# Designing a minibinder for an adaptin-like domain

The target is the clathrin/coatomer adaptor adaptin-like N-terminal domain-containing protein from Eumetazoa.

Target sequence: MTDSKYFTTTKKGEIFELKSELNNDKKEKKKEAVKKVIASMTVGKDVSALFPDVVNCMQTDNLELKKLVYLYLMNYAKSQPDMAIMAVNTFVKDCEDPNPLIRALAVRTMGCIRVDKITEYLCEPLRKCLKDEDPYVRKTAAVCVAKLYDISSGVNRQCQVLPYHCFLWCSTLG

Starting binder: GPEAELRAEIRRRFNEVFERAVRLADFDEFQELVQIMRAVASAKDPRVQERILERLEARVDEIERAQ

This is the structural model for those sequences.
């Protein structure tokens, strides 16, 4: 067996080991476990069973780790809408994070996750980010609103997820 | 043999560039890199894999230089 930390075949028990590592008390072990999960996901392995454990790692101030967890959510949230609800509180919190890069990451991810069950909870965080002090966060929020509006262009009759005023408000922020 | 050595080298290089990508790329760049990484993993011919991997490595090098 070569030194193939990420580019490996899935073995029975590998998910169990990753679950254990994701719940390790040591931050560096958790970070390595998340990297292993993302690498597995990237090469096509099904790691959806780890959703709750990966979401629990979202509560970190490490930007490197946050972007990996958000990528995981983007990949699995549509197929697991009940579990996507678990991430809502963290999205809301991250939209208020003192670091504008974290706020932008949260907003960008919200625009990519198209789960009806959580979209109503994201309207207020999105509205706040449209008024954000940081111009990059404001721009990211505007793109997010446009994406959500555009995905309903062929299904506008189903787009009751964002209030009409959220869409109008975006157009006035230039 | 030579093919087995190539596959082992591809795996080693992939792991190294993945670590660099995690450290260096912003979210949008990382999403771009994920598509290339998926292409490496999907290719069955190791010579094709290596060509795609070279593209991945070049893109990460470019990201690093831009910082």
């Amino acid at each position: 067996m070569t030194d193939s930390k990420y580019f490996t075949t899935t073995k029975k028990g590998e998910i169990f080991e990753l679950k254990s590592e994701l719940n390790n008390d040591k931050k560096e072990k958790k970070k390595e476990a998340v990297k292993k999960v993302i690498a597995s996901m990237t090469v096509g392995k099904d790691v959806s069973a780890l959703f709750p454990d990966v979401v629990n790692c979202m509560q970190t101030d490490n930007l490197e780790l946050k972007k990996l967890v958000y990528l995981y959510l983007m990949n699995y949230a549509k197929s697991q809408p009940d579990m996507a609800i678990m991430a809502v509180n963290t999205f809301v919190k991250d939209c208020e994070d003192p670091n504008p890069l974290i706020r932008a990451l949260a907003v960008r991810t919200m625009g990519c996750i198209r789960v009806d069950k959580i979209t109503e909870y994201l309207c207020e965080p999105l509205r706040k980010c449209l008024k954000d002090e940081d111009p990059y966060v404001r721009k990211t929020a505007a793109v997010c609103v446009a994406k959500l509006y555009d995905i309903s262009s062929g299904v506008n009759r189903q787009c009751q997820v964002l209030p009409y005023h959220c869409f109008l408000w975006c157009s006035t922020l230039g | 043999g030579p093919e087995a050595e190539l596959r082992a080298e591809i795996r080693r290089r992939f792991n190294e560039v993945f670590e660099r990508a995690v450290r260096l790329a912003d979210f949008d760049e990382f999403q771009e890199l994920v598509q290339i990484m998926r292409a490496v993993a999907s290719a069955k011919d190791p010579r094709v894999q290596e060509r795609i991997l070279e593209r991945l490595e070049a893109r990460v090098d470019e990201i690093e230089r831009a910082q």

All structures and binding effects here are predicted by computation, and none is measured in a laboratory.

## 1. Candidate V22I

Q: After the V22I replacement in the binder's first helix, does predicted binding go down?

A: No, it goes up. Like valine, isoleucine rests against target K35 and L68, with a backbone hydrogen bond to K67, although the contact with target E64 lapses. Its extra carbon may fill the space between leucine and the lysine's hydrocarbon stem more snugly. This candidate becomes the parent sequence, on which further replacements are made.

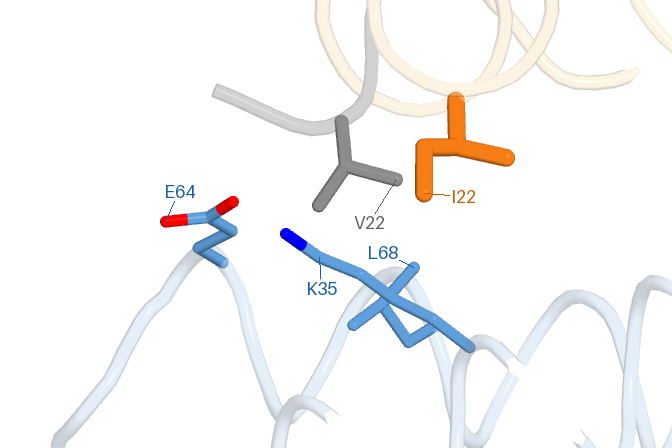
V22I beside target K35, E64 and L68, with the old side chain gray, the new one orange and target residues blue. Here and below, any dashes link polar atoms that lie close in one sampled model; the description keeps to bonds found in a majority of the models.

## 2. Candidate F18M

Q: Might F18M, also in the first helix, be expected to bind more poorly?

A: Yes, far poorer binding is expected. The phenylalanine ring lies among target Y6, K35, I38 and A39, whereas methionine reaches only A39 and T42. Binder E19 also loses its salt bridge to target K35. A slender, flexible chain probably fits this site less well, and the parent sequence keeps F18.

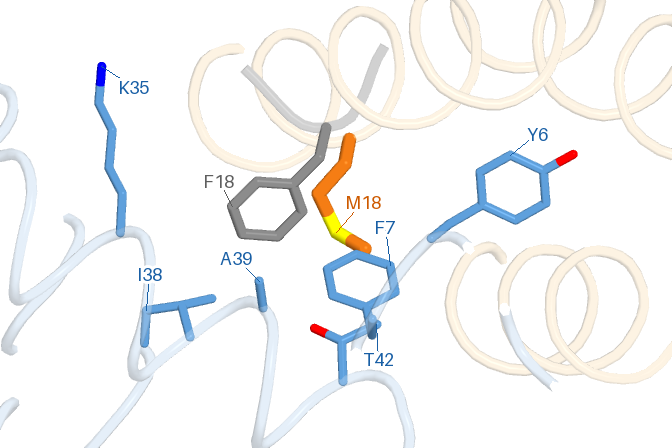
F18M with target Y6, F7, K35, I38, A39 and T42.

## 3. Candidate D28Y

Q: Would D28Y, in the second helix, bind more weakly than the parent sequence, or more strongly?

A: More weakly, by prediction. In this model, aspartate forms a salt bridge with target K147. Tyrosine instead leans on target C112 and K147 and hydrogen-bonds to the G111 backbone. Those contacts apparently fail to repay the lost charge pairing, so D28 stays.

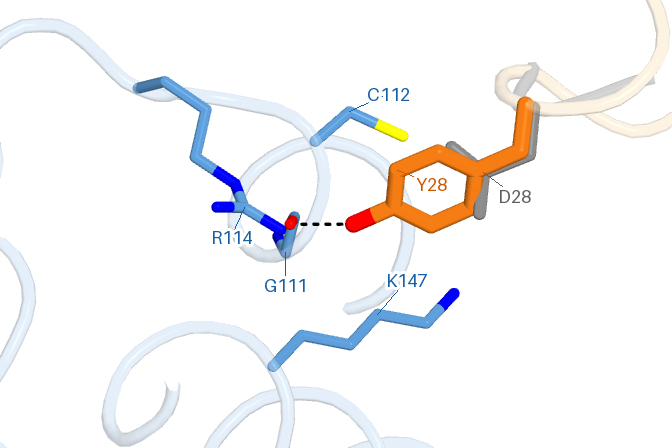
D28Y near target G111, C112, R114 and K147.

## 4. Candidate I22K

Q: Can anyone tell me whether I22K, back in the first helix, improves predicted affinity?

A: No, predicted affinity drops sharply. Isoleucine sits against target K35 and L68, but the lysine variant cannot be placed reliably, so its contacts are unknown. A positive charge is plausibly unwelcome between a leucine and another lysine. The parent sequence retains I22.

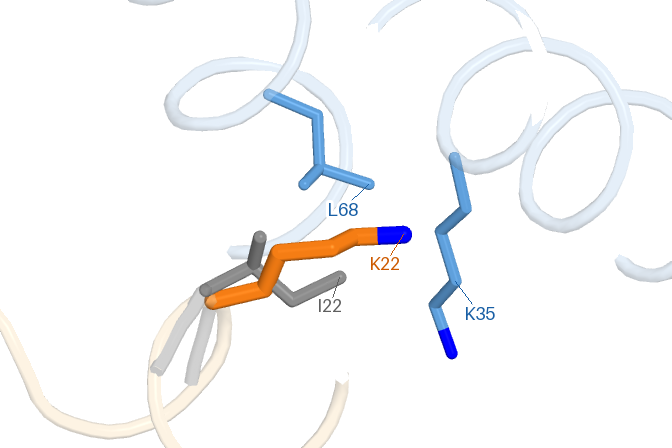
I22K laid onto the parent sequence's pose, with target K35 and L68.

## 5. Candidate F14M

Q: Tell me, is F14M in the first helix predicted to compromise binding?

A: No, it is predicted to strengthen it. Both side chains touch target F7, but now binder F18 reaches that ring too. Binder I22 and F27 gain contact with target E64 and K67, respectively, while some other contacts disappear. Methionine's flexibility may let its neighbours settle better. The parent sequence is now F14M/V22I.

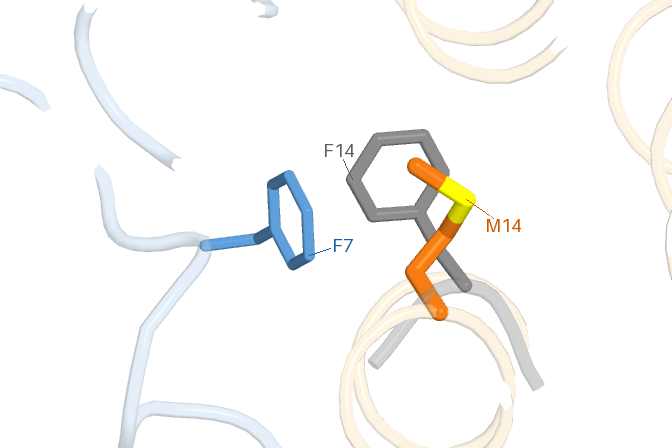
F14M beside target F7.

## 6. Candidate D28Y with M14 present

Q: When D28Y is made in this parent sequence, does predicted binding go down?

A: Yes, it goes down. Here the second-helix aspartate pairs with target R108. Tyrosine still touches that arginine but cannot form a salt bridge. The modelled partner differs between the two backgrounds, yet both results suggest that an acidic residue suits this positively charged neighbourhood. D28 remains.

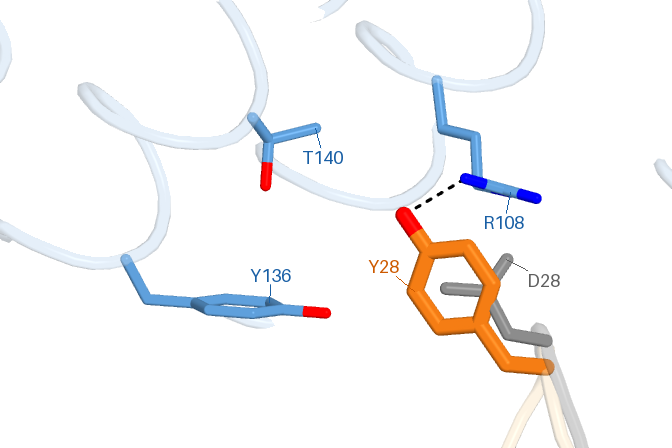
D28Y near target R108, Y136 and T140.

## 7. Candidate Q31I

Q: Should we expect poorer binding from Q31I, in the second helix?

A: No, we should expect better binding. Glutamine and isoleucine both meet target M74, so no new partner accounts for the gain. A nonpolar side chain is presumably better company for methionine than an amide, which prefers water or hydrogen bonds. The parent sequence becomes F14M/V22I/Q31I.

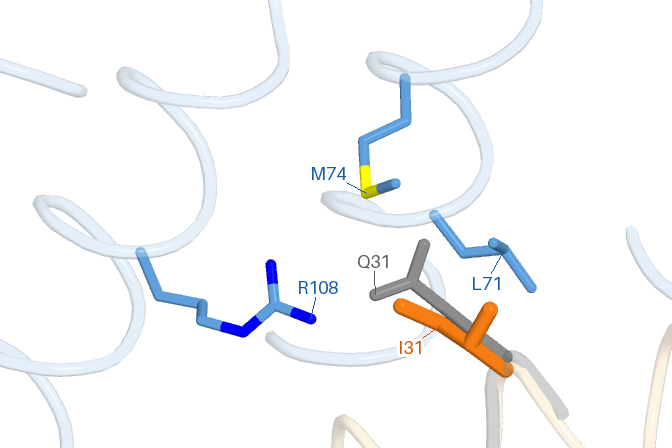
Q31I with target L71, M74 and R108.

## 8. Candidate I31M

Q: Would I31M, at the same position, make binding weaker or stronger?

A: Probably neither, as the predictions are roughly equal. Methionine preserves the contact with target M74, which suggests that nonpolar character matters more here than exact shape. I31 stays in place.

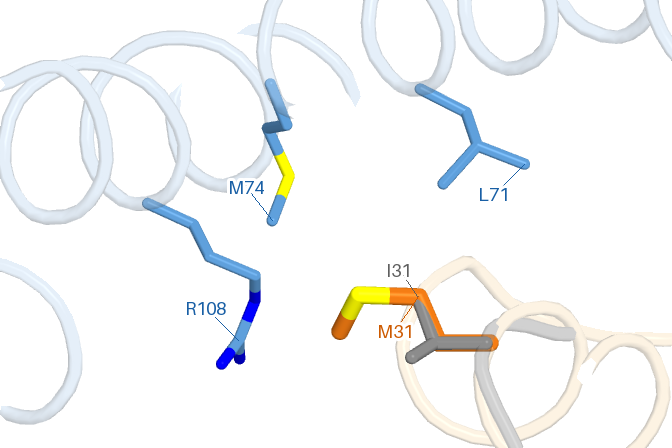
I31M with target L71, M74 and R108.

## 9. Candidate R11Q

Q: Could you tell me whether R11Q, in the first helix, improves computed affinity?

A: No, computed affinity is steady. Arginine only grazes target S4 and F7. Glutamine lies against F7 and hydrogen-bonds to its backbone, but binder N15 loses a hydrogen bond to the backbone of target D3. Gain and loss may cancel, and R11 is kept.

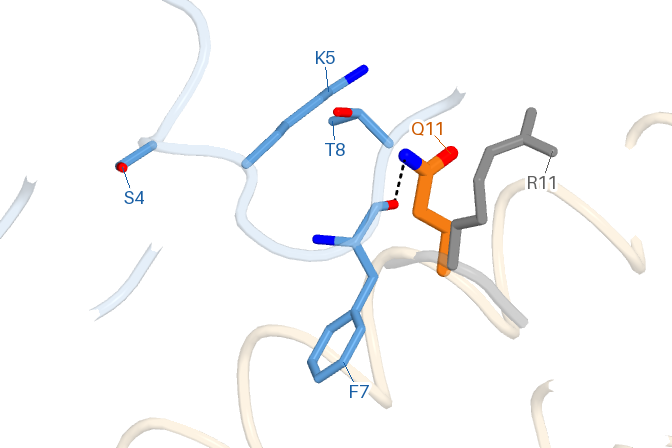
R11Q near target S4, K5, F7 and T8.

## 10. Candidate A25K

Q: Does A25K, in the loop between the binder's helices, compromise modelled binding?

A: No, modelled binding is intact. Alanine's backbone hydrogen bond to target K67 gives way to a lysine contact with target L101. Meanwhile, the backbone of binder L24 takes up a bond to K67, perhaps explaining why little changes. The parent sequence keeps A25.

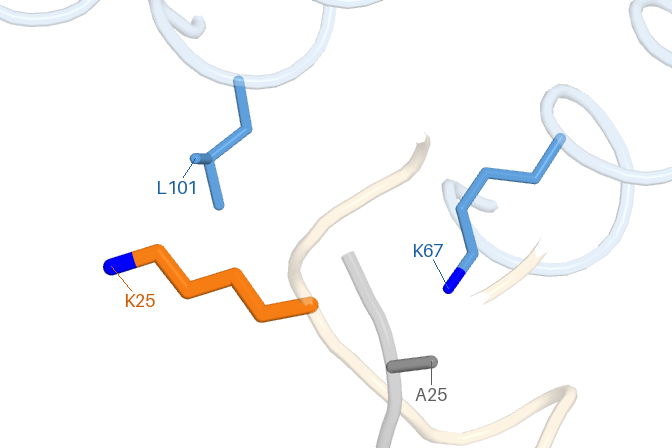
A25K near target K67 and L101, with the old binder laid onto the new pose.

## 11. Candidate F27T

Q: After F27T, early in the second helix, does predicted binding fall?

A: Yes, it falls a long way. Phenylalanine nestles among target K67, Y70, L71, M74, L105 and R108, while threonine reaches only M74 and R108. A small polar side chain probably leaves much of this largely hydrophobic pocket empty. F27 is retained.

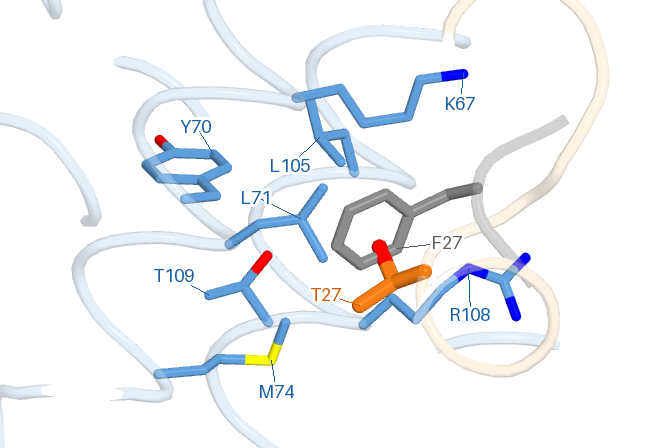
F27T among target K67, Y70, L71, M74, L105, R108 and T109.

## 12. Candidate E19V

Q: Might E19V, in the first helix, be expected to bind less well?

A: No, similar binding is expected. Glutamate forms salt bridges with target K5 and K35 and a hydrogen bond with Y6, whereas valine merely touches Y6. However, glutamate also sits near the like charge of target E32. Relief of that repulsion, and a lower cost of shedding water, may offset the lost bonds. E19 stays.

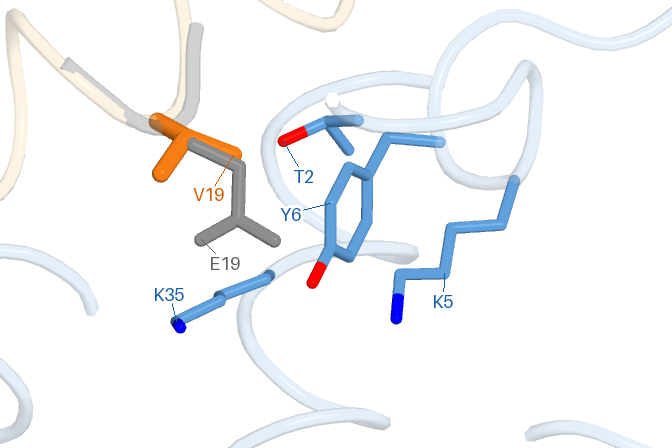
E19V near target T2, K5, Y6 and K35.

## 13. Candidate I22R

Q: Would I22R, in the first helix, bind more weakly or more strongly than the parent sequence?

A: Much more weakly, the prediction says. Arginine still touches target K35, E64 and L68, and even forms a salt bridge with E64. But it brings positive charge close to K35, and the backbone bond from position 22 to target K67 disappears. Binder E19 also loses its bonds to target Y6 and K35. Together with I22K, this suggests that a long, positive side chain is a poor fit here. I22 remains.

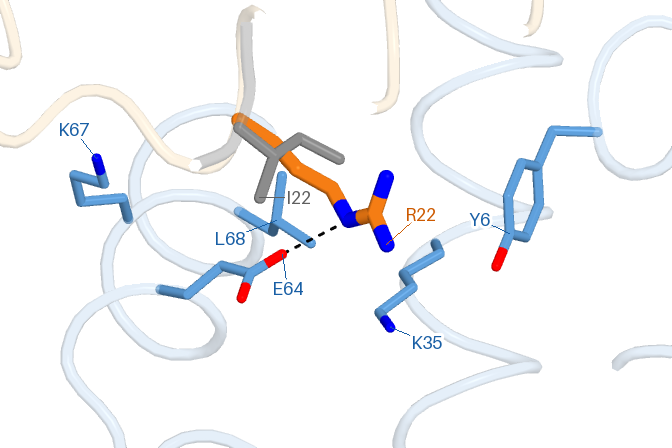
I22R with target Y6, K35, E64, K67 and L68.

## 14. Candidate F18L

Q: Who can tell me whether F18L, in the first helix, raises predicted affinity?

A: It does not; predicted affinity holds level. Leucine keeps the contacts with target Y6 and F7 while giving up K35, I38 and A39, so an aromatic ring seems dispensable. Methionine lost Y6 and fared far worse, hinting that this contact matters, although that candidate had a different parent sequence. F18 is kept.

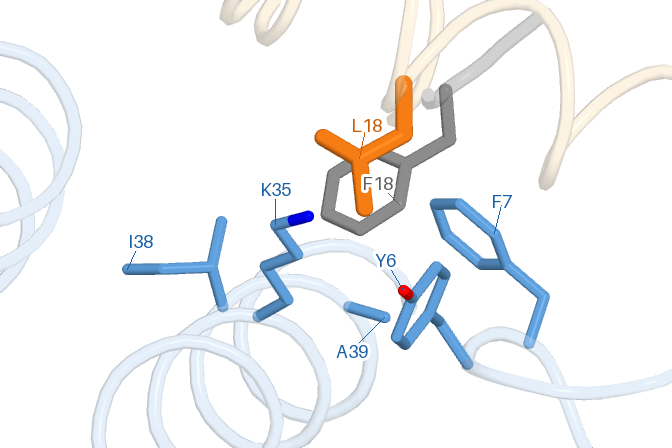
F18L among target Y6, F7, K35, I38 and A39.

## 15. Candidate F30L

Q: Tell me, does F30L in the second helix compromise computed binding?

A: No, computed binding is about the same. Phenylalanine touches target L68 and L71, while leucine touches only L71. A smaller hydrophobic residue seems sufficient but offers no advantage, so F30 stays.

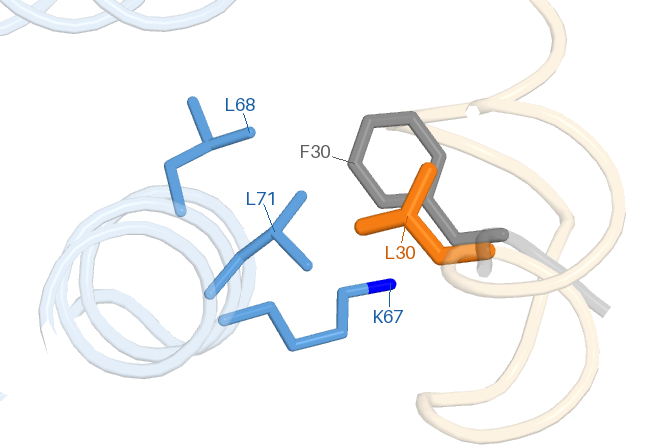
F30L beside target K67, L68 and L71.

## What the target wants from a binder

The best design is F14M/V22I/Q31I, predicted to bind far better than the starting binder.

Final sequence: GPEAELRAEIRRRMNEVFERAIRLADFDEFIELVQIMRAVASAKDPRVQERILERLEARVDEIERAQ

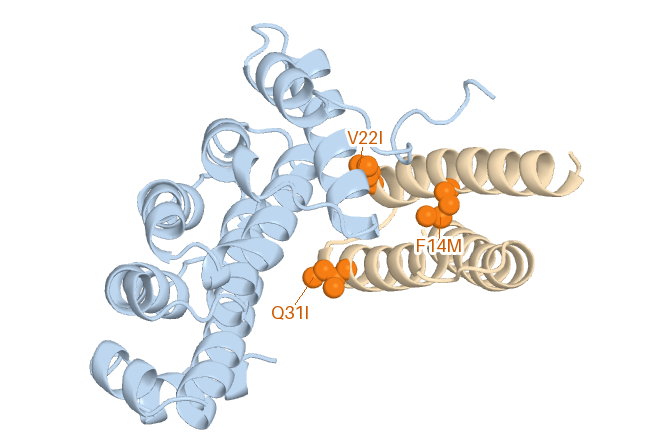
The final complex, with the target pale blue, the binder pale orange and the F14M/V22I/Q31I side chains as orange spheres.

The predictions favor a well-fitted hydrophobic face across both binder helices. On the first, they favor methionine at 14 against target F7, phenylalanine or leucine at 18 against target Y6 and F7, and isoleucine at 22 between target K35 and L68. On the second, they favor phenylalanine at 27 in the pocket around target Y70, L71 and L105, aspartate at 28 near target R108 or K147, and isoleucine or methionine at 31 against target M74.

Binder positions 11, 19, 25 and 30 each tolerate the replacement tried, without predicted gain. The choices to avoid, according to the predictions, are a positive side chain at 22, a small polar one at 27, methionine at 18 and, less severely, tyrosine in place of the acid at 28.